User: A proline in an exposed loop marks this site on the target, a HicA family addiction module toxin from Candidatus Peregrinibacteria. The binder is a nanobody, numbered sequentially along its chain.

Target: MPDFPEVPQERAARAFERLGFTVDRNKGKGGHYKVYGPSGKFTILPSHLRAKGLRCNIAKFIEREDVSLEAFREEL

Starting nanobody: QVQLVESGGGVVQAGGSLRLSCAASGSISEILSSAWYRQAPGNVRRLVAAINFDSGYTNYEDSVRGRFTISRDNAENTVSLQMNSLKPEDTAIYYCNVLFRDSAGEIVQSSWGQGTQVTVSS

A model of the two together, with the target as the first chain:
């Protein structure tokens, strides 16, 4: 199962932007961000990344956008 | 609703170069990001390169890193892919897209165009 590191929300958001994703900081509820992949599909980046299930879902999203988790970790 | 037109493809020998361009068929007010994808026969469309227009950061598929460069033309609202050191395995139909903010403020993807064929012979 792919694993997404527990990092601050804004650090993850900047890593996404460095990989060509688009982060909409104004459309999420409760401080959450919407993160769009290059394909136009999106996921929710929670304000807190403590729950492993949420991190796993984000990791799967990254891979579905044809980006490796290693590449993402290098941009953190 | 918004469709991109890819151009610049062709037949080239291995080791050669091509520059692909991507232009909108309609009016786009705010481009947020753009990407190039490619599709070889019998395969799915895969990401090649992406660029975030706000930050200027780029990302590349491992097999093209160091050989391909995605860029934008700030004056013409166009996206290009410079492809150097081309290999037979780069043979594919290349497609571009953009993500933009529509008049309602929603982030949407452009429609896929016909693509531009790149054929690299050995």
């Amino acid at each position: 199962m792919p694993d997404f590191p527990e990092v601050p929300q804004e650090r993850a958001a900047r890593a996404f932007e460095r990989l060509g994703f688009t982060v909409d900081r104004n459309k999420g509820k409760g401080g959450h961000y919407k993160v769009y992949g290059p394909s136009g599909k999106f996921t929710i980046l929670p304000s807190h990344l403590r729950a492993k299930g949420l991190r796993c879902n984000i990791a799967k999203f990254i891979e579905r956008e044809d980006v490796s988790l290693e590449a993402f970790r290098e941009e953190l | 609703q918004v469709q991109l037109v890819e151009s610049g493809g062709g037949v080239v020998q291995a080791g050669g170069s091509l520059r692909l361009s991507c232009a909108a068929s309609g009016s786009i007010s705010e481009i947020l990001s753009s990407a190039w994808y490619r599709q070889a026969p019998g395969n799915v469309r895969r990401l090649v390169a992406a660029i975030n227009f706000d930050s200027g950061y780029t990302n590349y598929e491992d097999s093209v890193r160091g050989r391909f460069t995605i860029s934008r033309d700030n004056a013409e609202n166009t996206v290009s892919l410079q492809m150097n050191s081309l290999k037979p395995e780069d043979t594919a139909i290349y497609y571009c897209n953009v993500l933009f903010r529509d008049s309602a403020g929603e982030i949407v993807q452009s429609s896929w165009g016909q693509g531009t064929q790149v054929t690299v012979s050995s």

How do they meet?

Advisor: The binder's Tyr37, Leu47 and Ala50 gather around that proline, the target's Pro38. CDR1 and CDR3 reach the strands bearing Thr22, Asp24 and Tyr36, while CDR2 lies against helix residues Arg18 and Leu19. All structures and outcomes here are computed, and none has been checked by experiment.

User: The binder's Asn59, in CDR2, rests against the target's Leu19. What does N59Y do?

Advisor: The modelled interaction gets much weaker, and no reliable pose emerges. The ring may not fit in this setting. The starting design stays the parent, on which swaps are made.

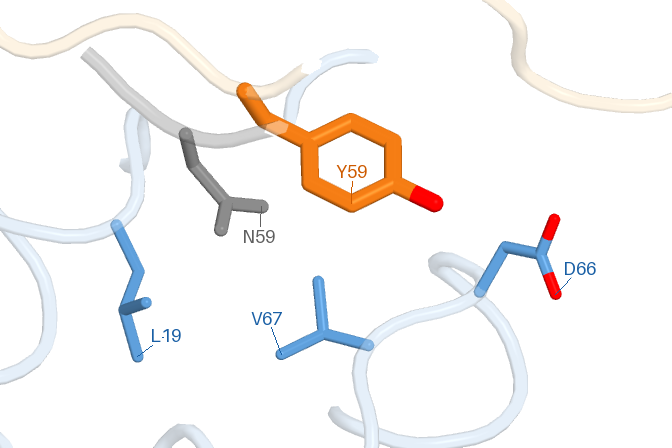
N59Y is shown with the target's Leu19, Asp66 and Val67, with the old side chain gray, the new one orange and target residues blue. Here and below, any dashes link polar atoms that lie close in one sampled model; a bond that most other predictions lack is treated as absent in the text.

User: What about G105E? That CDR3 glycine only grazes the target's Lys27.

Advisor: The prediction is essentially unchanged, so the parent stays. Glu105 finds no lasting partner. The pose shifts, moving the binder's Leu47 from the target's Pro38 toward Leu19 and Gly20, for no net gain.

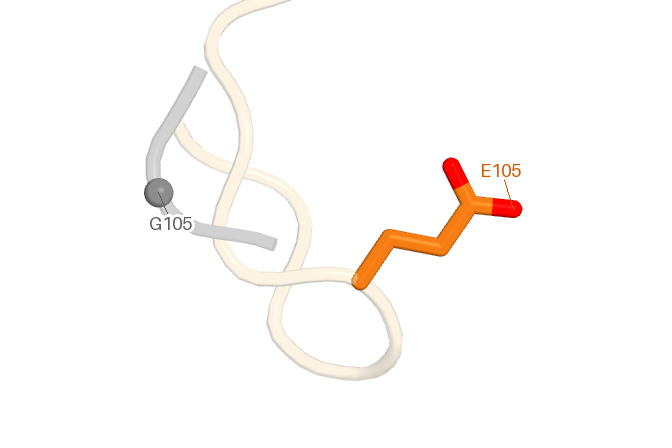
G105E is shown with the old binder laid onto the new pose and no target residue near enough to draw.

User: In CDR1, Leu32 leans on the target's Thr22. How does L32F fare?

Advisor: It is computed to be strongly unfavorable and is dropped. The binder cannot be placed with confidence, perhaps because a rigid ring fits here less well than leucine.

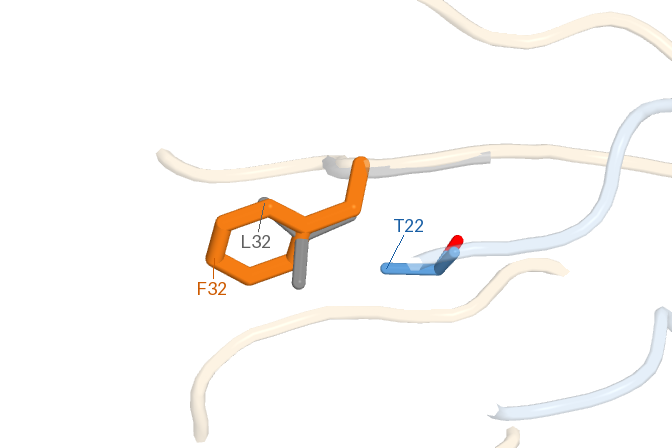
L32F is shown near the target's Thr22, with the variant laid onto the parent's pose.

User: Take S33M+I107M. Ser33 hydrogen-bonds to the target's Thr22, and Ile107 in CDR3 sits against its Asp24 and Tyr36.

Advisor: This pair greatly weakens the modelled interaction and is discarded. No dependable pose remains. Losing the hydroxyl or the branched side chain could be responsible, but the variant cannot separate them.

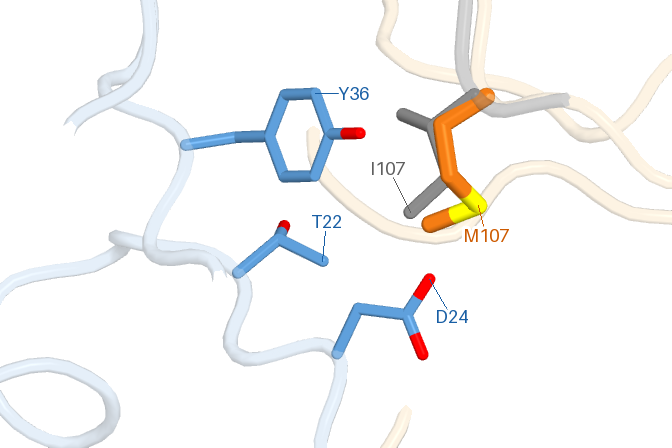
I107M is shown with the target's Thr22, Asp24 and Tyr36, with the variant laid onto the parent's pose.

User: And A35K, where the CDR1 alanine just brushes the target's Pro38?

Advisor: The computed effect is very unfavorable, so alanine stays. The pose becomes uncertain, plausibly because a long, charged side chain crowds the surface receiving the proline.

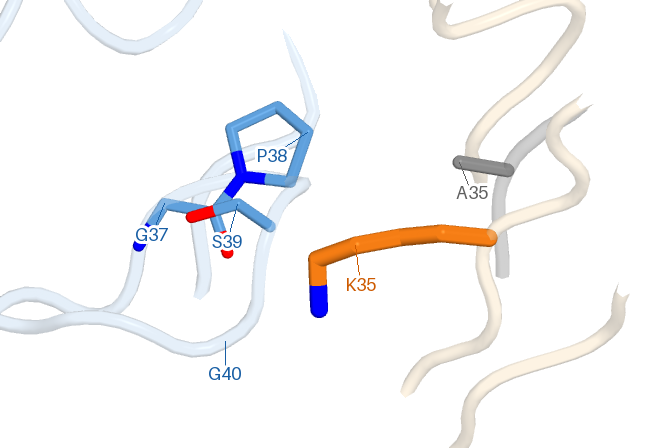
A35K is shown with the target's Gly37, Pro38, Ser39 and Gly40.

User: What if Leu32, against the target's Thr22, undergoes L32Y?

Advisor: The modelled interaction again becomes far weaker, and leucine is retained. With no trustworthy pose for either aromatic residue, the ring itself is the likely problem.

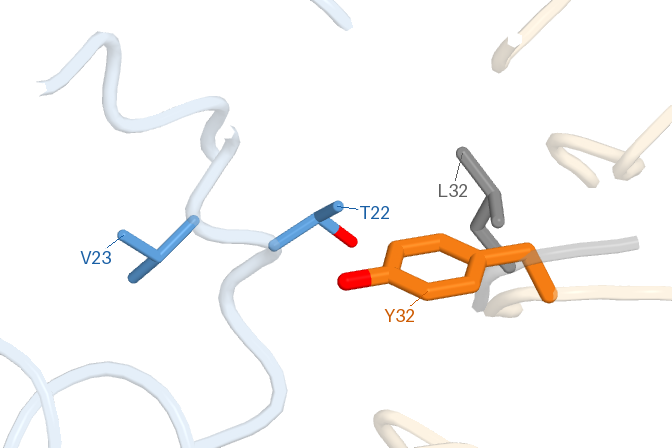
L32Y is shown near the target's Thr22 and Val23, with the variant laid onto the parent's pose.

User: Tyr57 in CDR2 lies on the target's Arg18. What happens with Y57G?

Advisor: The modelled interaction gets much stronger, and this variant becomes the parent. Gly57 only skims the target's Glu17, Arg18 and Gly20, but its neighbors engage. The binder's Ser55 touches Glu17 and hydrogen-bonds to its backbone, and Thr58 forms a backbone-to-backbone hydrogen bond with Arg18. Removing the ring probably lets the loop settle against the helix.

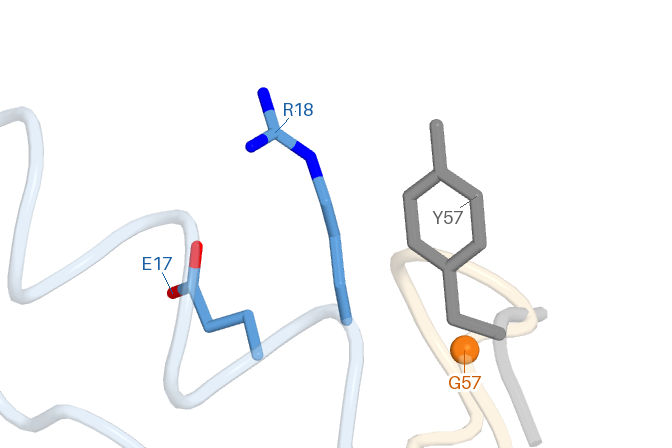
Y57G is shown with the target's Glu17 and Arg18.

User: So Ser55 touches the target's Glu17 and bonds to its backbone. What does S55I do?

Advisor: It is computed to be favorable and is carried forward. Ile55 gives up the hydrogen bond but lies against both Glu17 and Arg18, whose carbon stems can offer nonpolar surface. The binder's Asn52 also reaches Glu17, and Leu99 reaches the target's Tyr36. The added packing seems to outweigh bringing the binder's Asp54 near the like-charged Glu17.

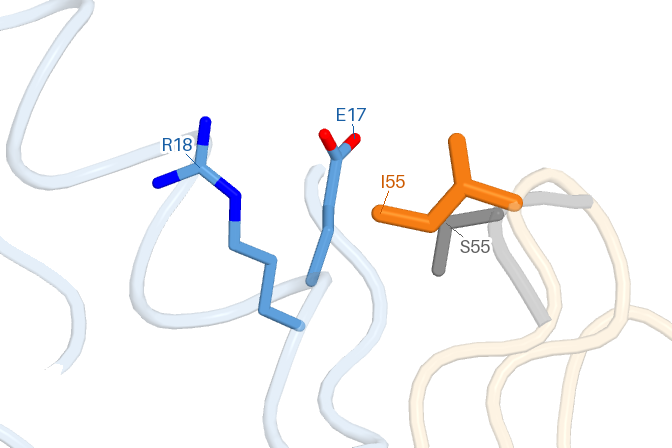
S55I is shown with the target's Glu17 and Arg18.

User: Consider N59Y+N97T. Asn59 still touches the target's Leu19, and Asn97 in CDR3 hydrogen-bonds to the backbone of its Pro38.

Advisor: Together they strengthen the modelled interaction, giving a new parent. Tyr59 spans the target's Leu19, Val67, Ser68 and Ala71 and hydrogen-bonds to the Ser68 backbone, while Thr97 preserves the bond to Pro38. N59Y alone was very unfavorable in the starting design's prediction, so the reshaped CDR2 or Thr97 may be what accommodates it. Neither swap can take sole credit.

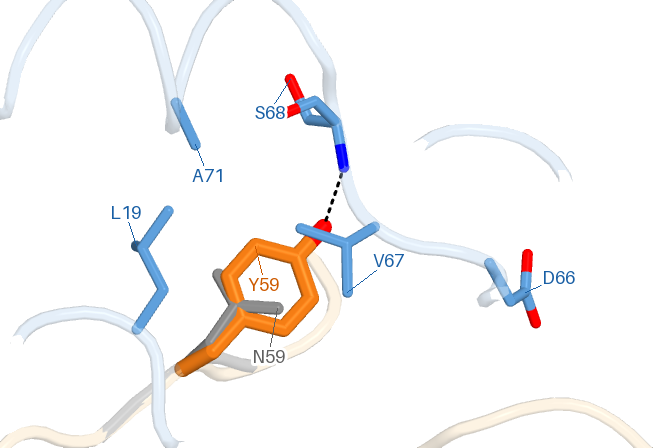
N59Y is shown with the target's Leu19, Asp66, Val67, Ser68 and Ala71.

User: Glu106 in CDR3 has no stable contact with the target. What about E106Q?

Advisor: The computed effect is neutral, and the parent stands. Gln106 is equally unengaged, so removing the charge appears to matter little.

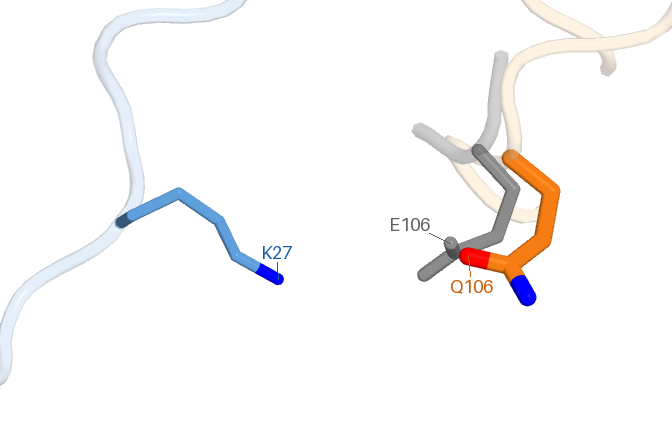
E106Q is shown with the target's Lys27.

User: How does S33D fare, given Ser33's hydrogen bond to the target's Thr22?

Advisor: It is computed to be highly unfavorable, so serine remains. No convincing pose is found. Aspartate can accept hydrogen bonds, but its size and charge may be ill suited to this close contact.

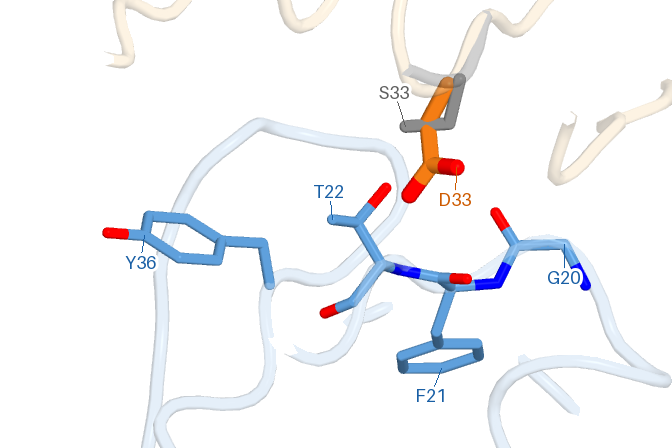
S33D is shown with the target's Gly20, Phe21, Thr22 and Tyr36, with the variant laid onto the parent's pose.

User: And E106R, reversing the charge of the unengaged Glu106?

Advisor: The modelled interaction stays about level, and the swap is not kept. Arg106 also makes no persistent contact, suggesting that this position lies outside the working interface.

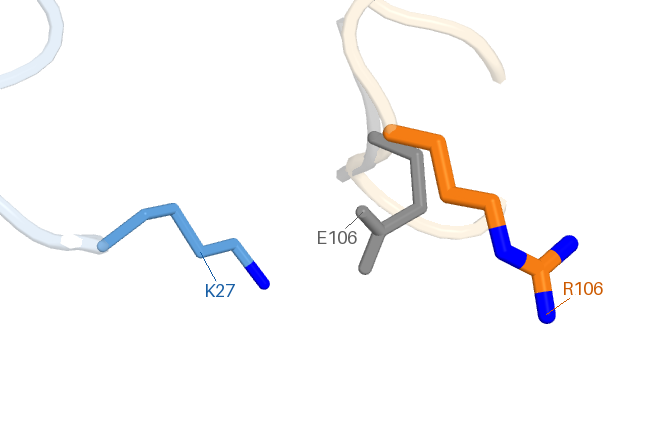
E106R is shown with the target's Lys27.

User: Take N52L+T58S in CDR2. Asn52 touches the target's Glu17 and Gly20 and hydrogen-bonds to the Phe21 backbone, while Thr58 pairs its backbone with that of Arg18.

Advisor: The modelled interaction weakens sharply, and the parent is unchanged. There is no credible pose. Leucine cannot make a side-chain hydrogen bond, whereas serine retains the backbone groups, so N52L is the likelier cause, though neither is isolated.

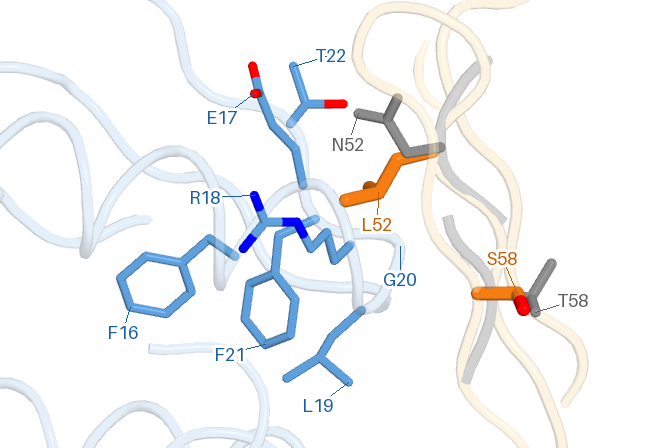
N52L+T58S is shown with target residues Phe16 through Thr22, with the variant laid onto the parent's pose.

User: Leu32 still rests on the target's Thr22. What does L32F do in the current parent?

Advisor: It is computed to be very unfavorable here too and is set aside. This time there is a pose, with Phe32 on Thr22. However, the binder's Leu99 loses Thr22, Tyr37 loses its packing with Pro38, and Tyr59 loses its packing with Ser68, though it gains a bond to the Asp66 backbone. The ring seems to disturb the wider fit.

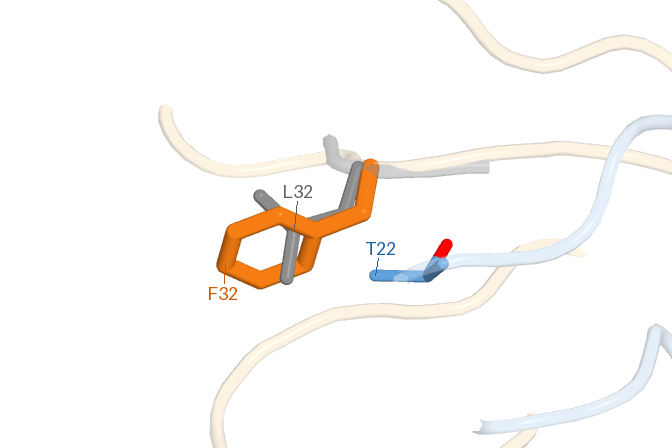
L32F is shown with the target's Thr22.

User: What about I55K+G57Y? Ile55 covers the target's Glu17 and Arg18, which Gly57 barely reaches.

Advisor: The pair makes the modelled interaction far weaker and is not adopted. Lys55 finds no steady partner, even with Glu17 nearby. Tyr57 touches Glu17 and Arg18, but the binder's Thr58 loses its backbone bond to Arg18. That fits the idea of a ring holding the loop away, although the lysine may contribute.

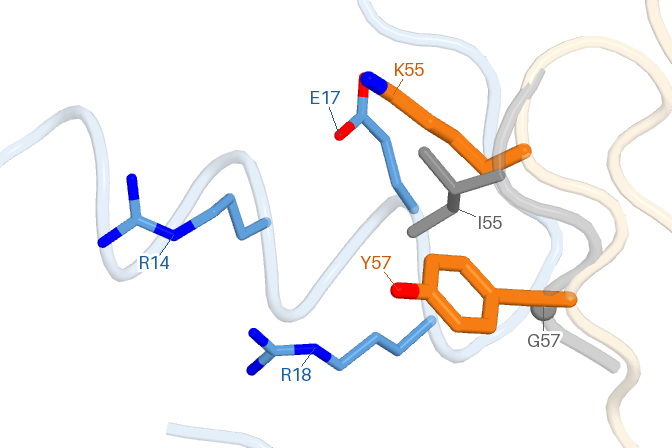
I55K+G57Y is shown with the target's Arg14, Glu17 and Arg18.

User: Tyr59 contacts the target's Leu19, Val67, Ser68 and Ala71, and bonds to the Ser68 backbone. What happens with Y59L?

Advisor: The computed result is strongly unfavorable, so tyrosine stays. Leu59 keeps only Leu19 and Val67, and the binder's Thr97 loses its bond to Pro38. In this parent, the position seems to need tyrosine's reach and hydrogen bonding, beyond mere nonpolar character.

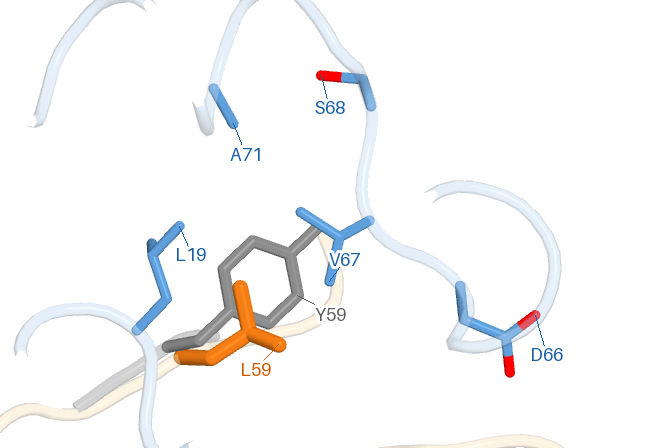
Y59L is shown with the target's Leu19, Asp66, Val67, Ser68 and Ala71.

User: And I107H, where Ile107 lies against the target's Asp24 and Tyr36?

Advisor: The modelled interaction gets weaker, and isoleucine is kept. His107 has no stable contact and the pose shifts. The framework gains contacts with the target's Asp66, including a salt bridge from Arg45, but Leu32 and Ser33 let go of Thr22. Isoleucine probably helps hold the binder over the strands.

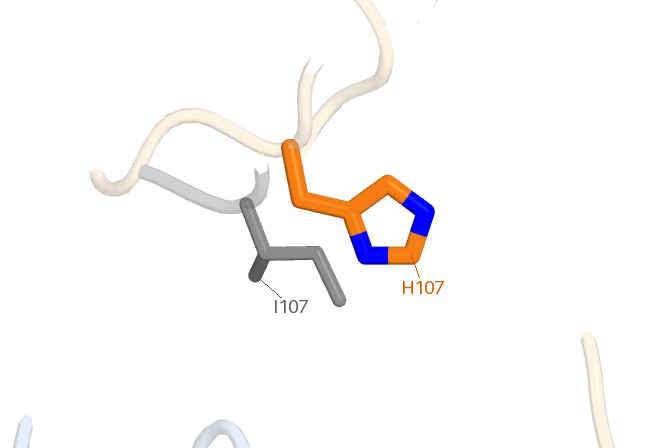
I107H is shown with the old binder laid onto the new pose and no target residue near enough to draw.

User: Gly57 lightly touches the target's Glu17, Arg18 and Gly20. What does G57N do?

Advisor: It is computed to be unfavorable, leaving the parent in place. Asn57 touches Arg18, but the binder's Thr58 loses its backbone bond there and Asn52 loses Glu17. Even a modest side chain appears to hinder the loop's approach, or the loop may need glycine's flexibility.

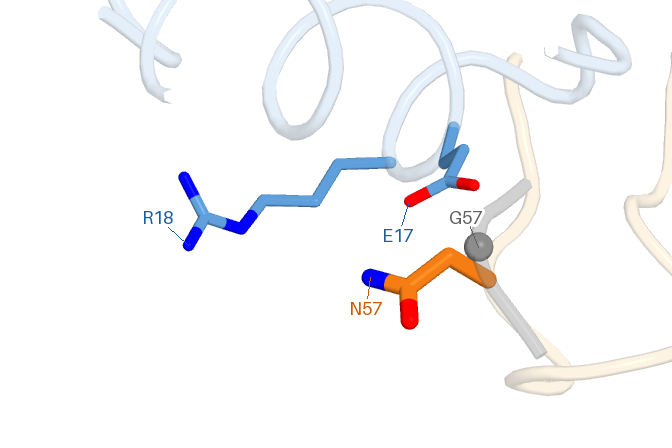
G57N is shown with the target's Glu17 and Arg18.

User: Which design is best overall?

Advisor: The one carrying S55I+Y57G+N59Y+N97T. Its modelled interaction is much stronger than the starting design's, and its interface is predicted with confidence.

Final nanobody: QVQLVESGGGVVQAGGSLRLSCAASGSISEILSSAWYRQAPGNVRRLVAAINFDIGGTYYEDSVRGRFTISRDNAENTVSLQMNSLKPEDTAIYYCTVLFRDSAGEIVQSSWGQGTQVTVSS

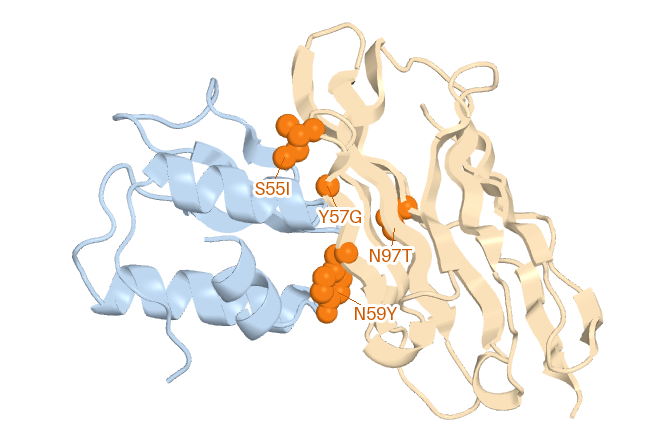
The whole final complex is shown with the target pale blue, the binder pale orange and side chains that differ from the start as orange spheres.

User: What does this target want from a binder?

Advisor: Along the target's Glu17 to Phe21, the predictions favor a closely seated CDR2. That means glycine at binder position 57, apparently letting the Thr58 backbone pair with Arg18, nonpolar isoleucine at 55, and probably Asn52 for its hydrogen bond. With that loop and Thr97 in place, they favor tyrosine at 59, bridging the target's Leu19 and its Val67 to Ala71 stretch.

Around the target's Pro38, the favored design keeps a small Ala35, packs with Tyr37, Leu47 and Ala50, and offers a hydrogen bond from Thr97. Over the strands, Leu32 and the small, neutral Ser33 meet the target's Thr22, while aliphatic Leu99 and Ile107 cover its Tyr36.

The predictions argue against aromatic rings at binder position 32, aspartate at 33, lysine at 35, asparagine or tyrosine at 57, leucine at 59 and histidine at 107. Changing the charge at 105 or 106 brings no computed benefit.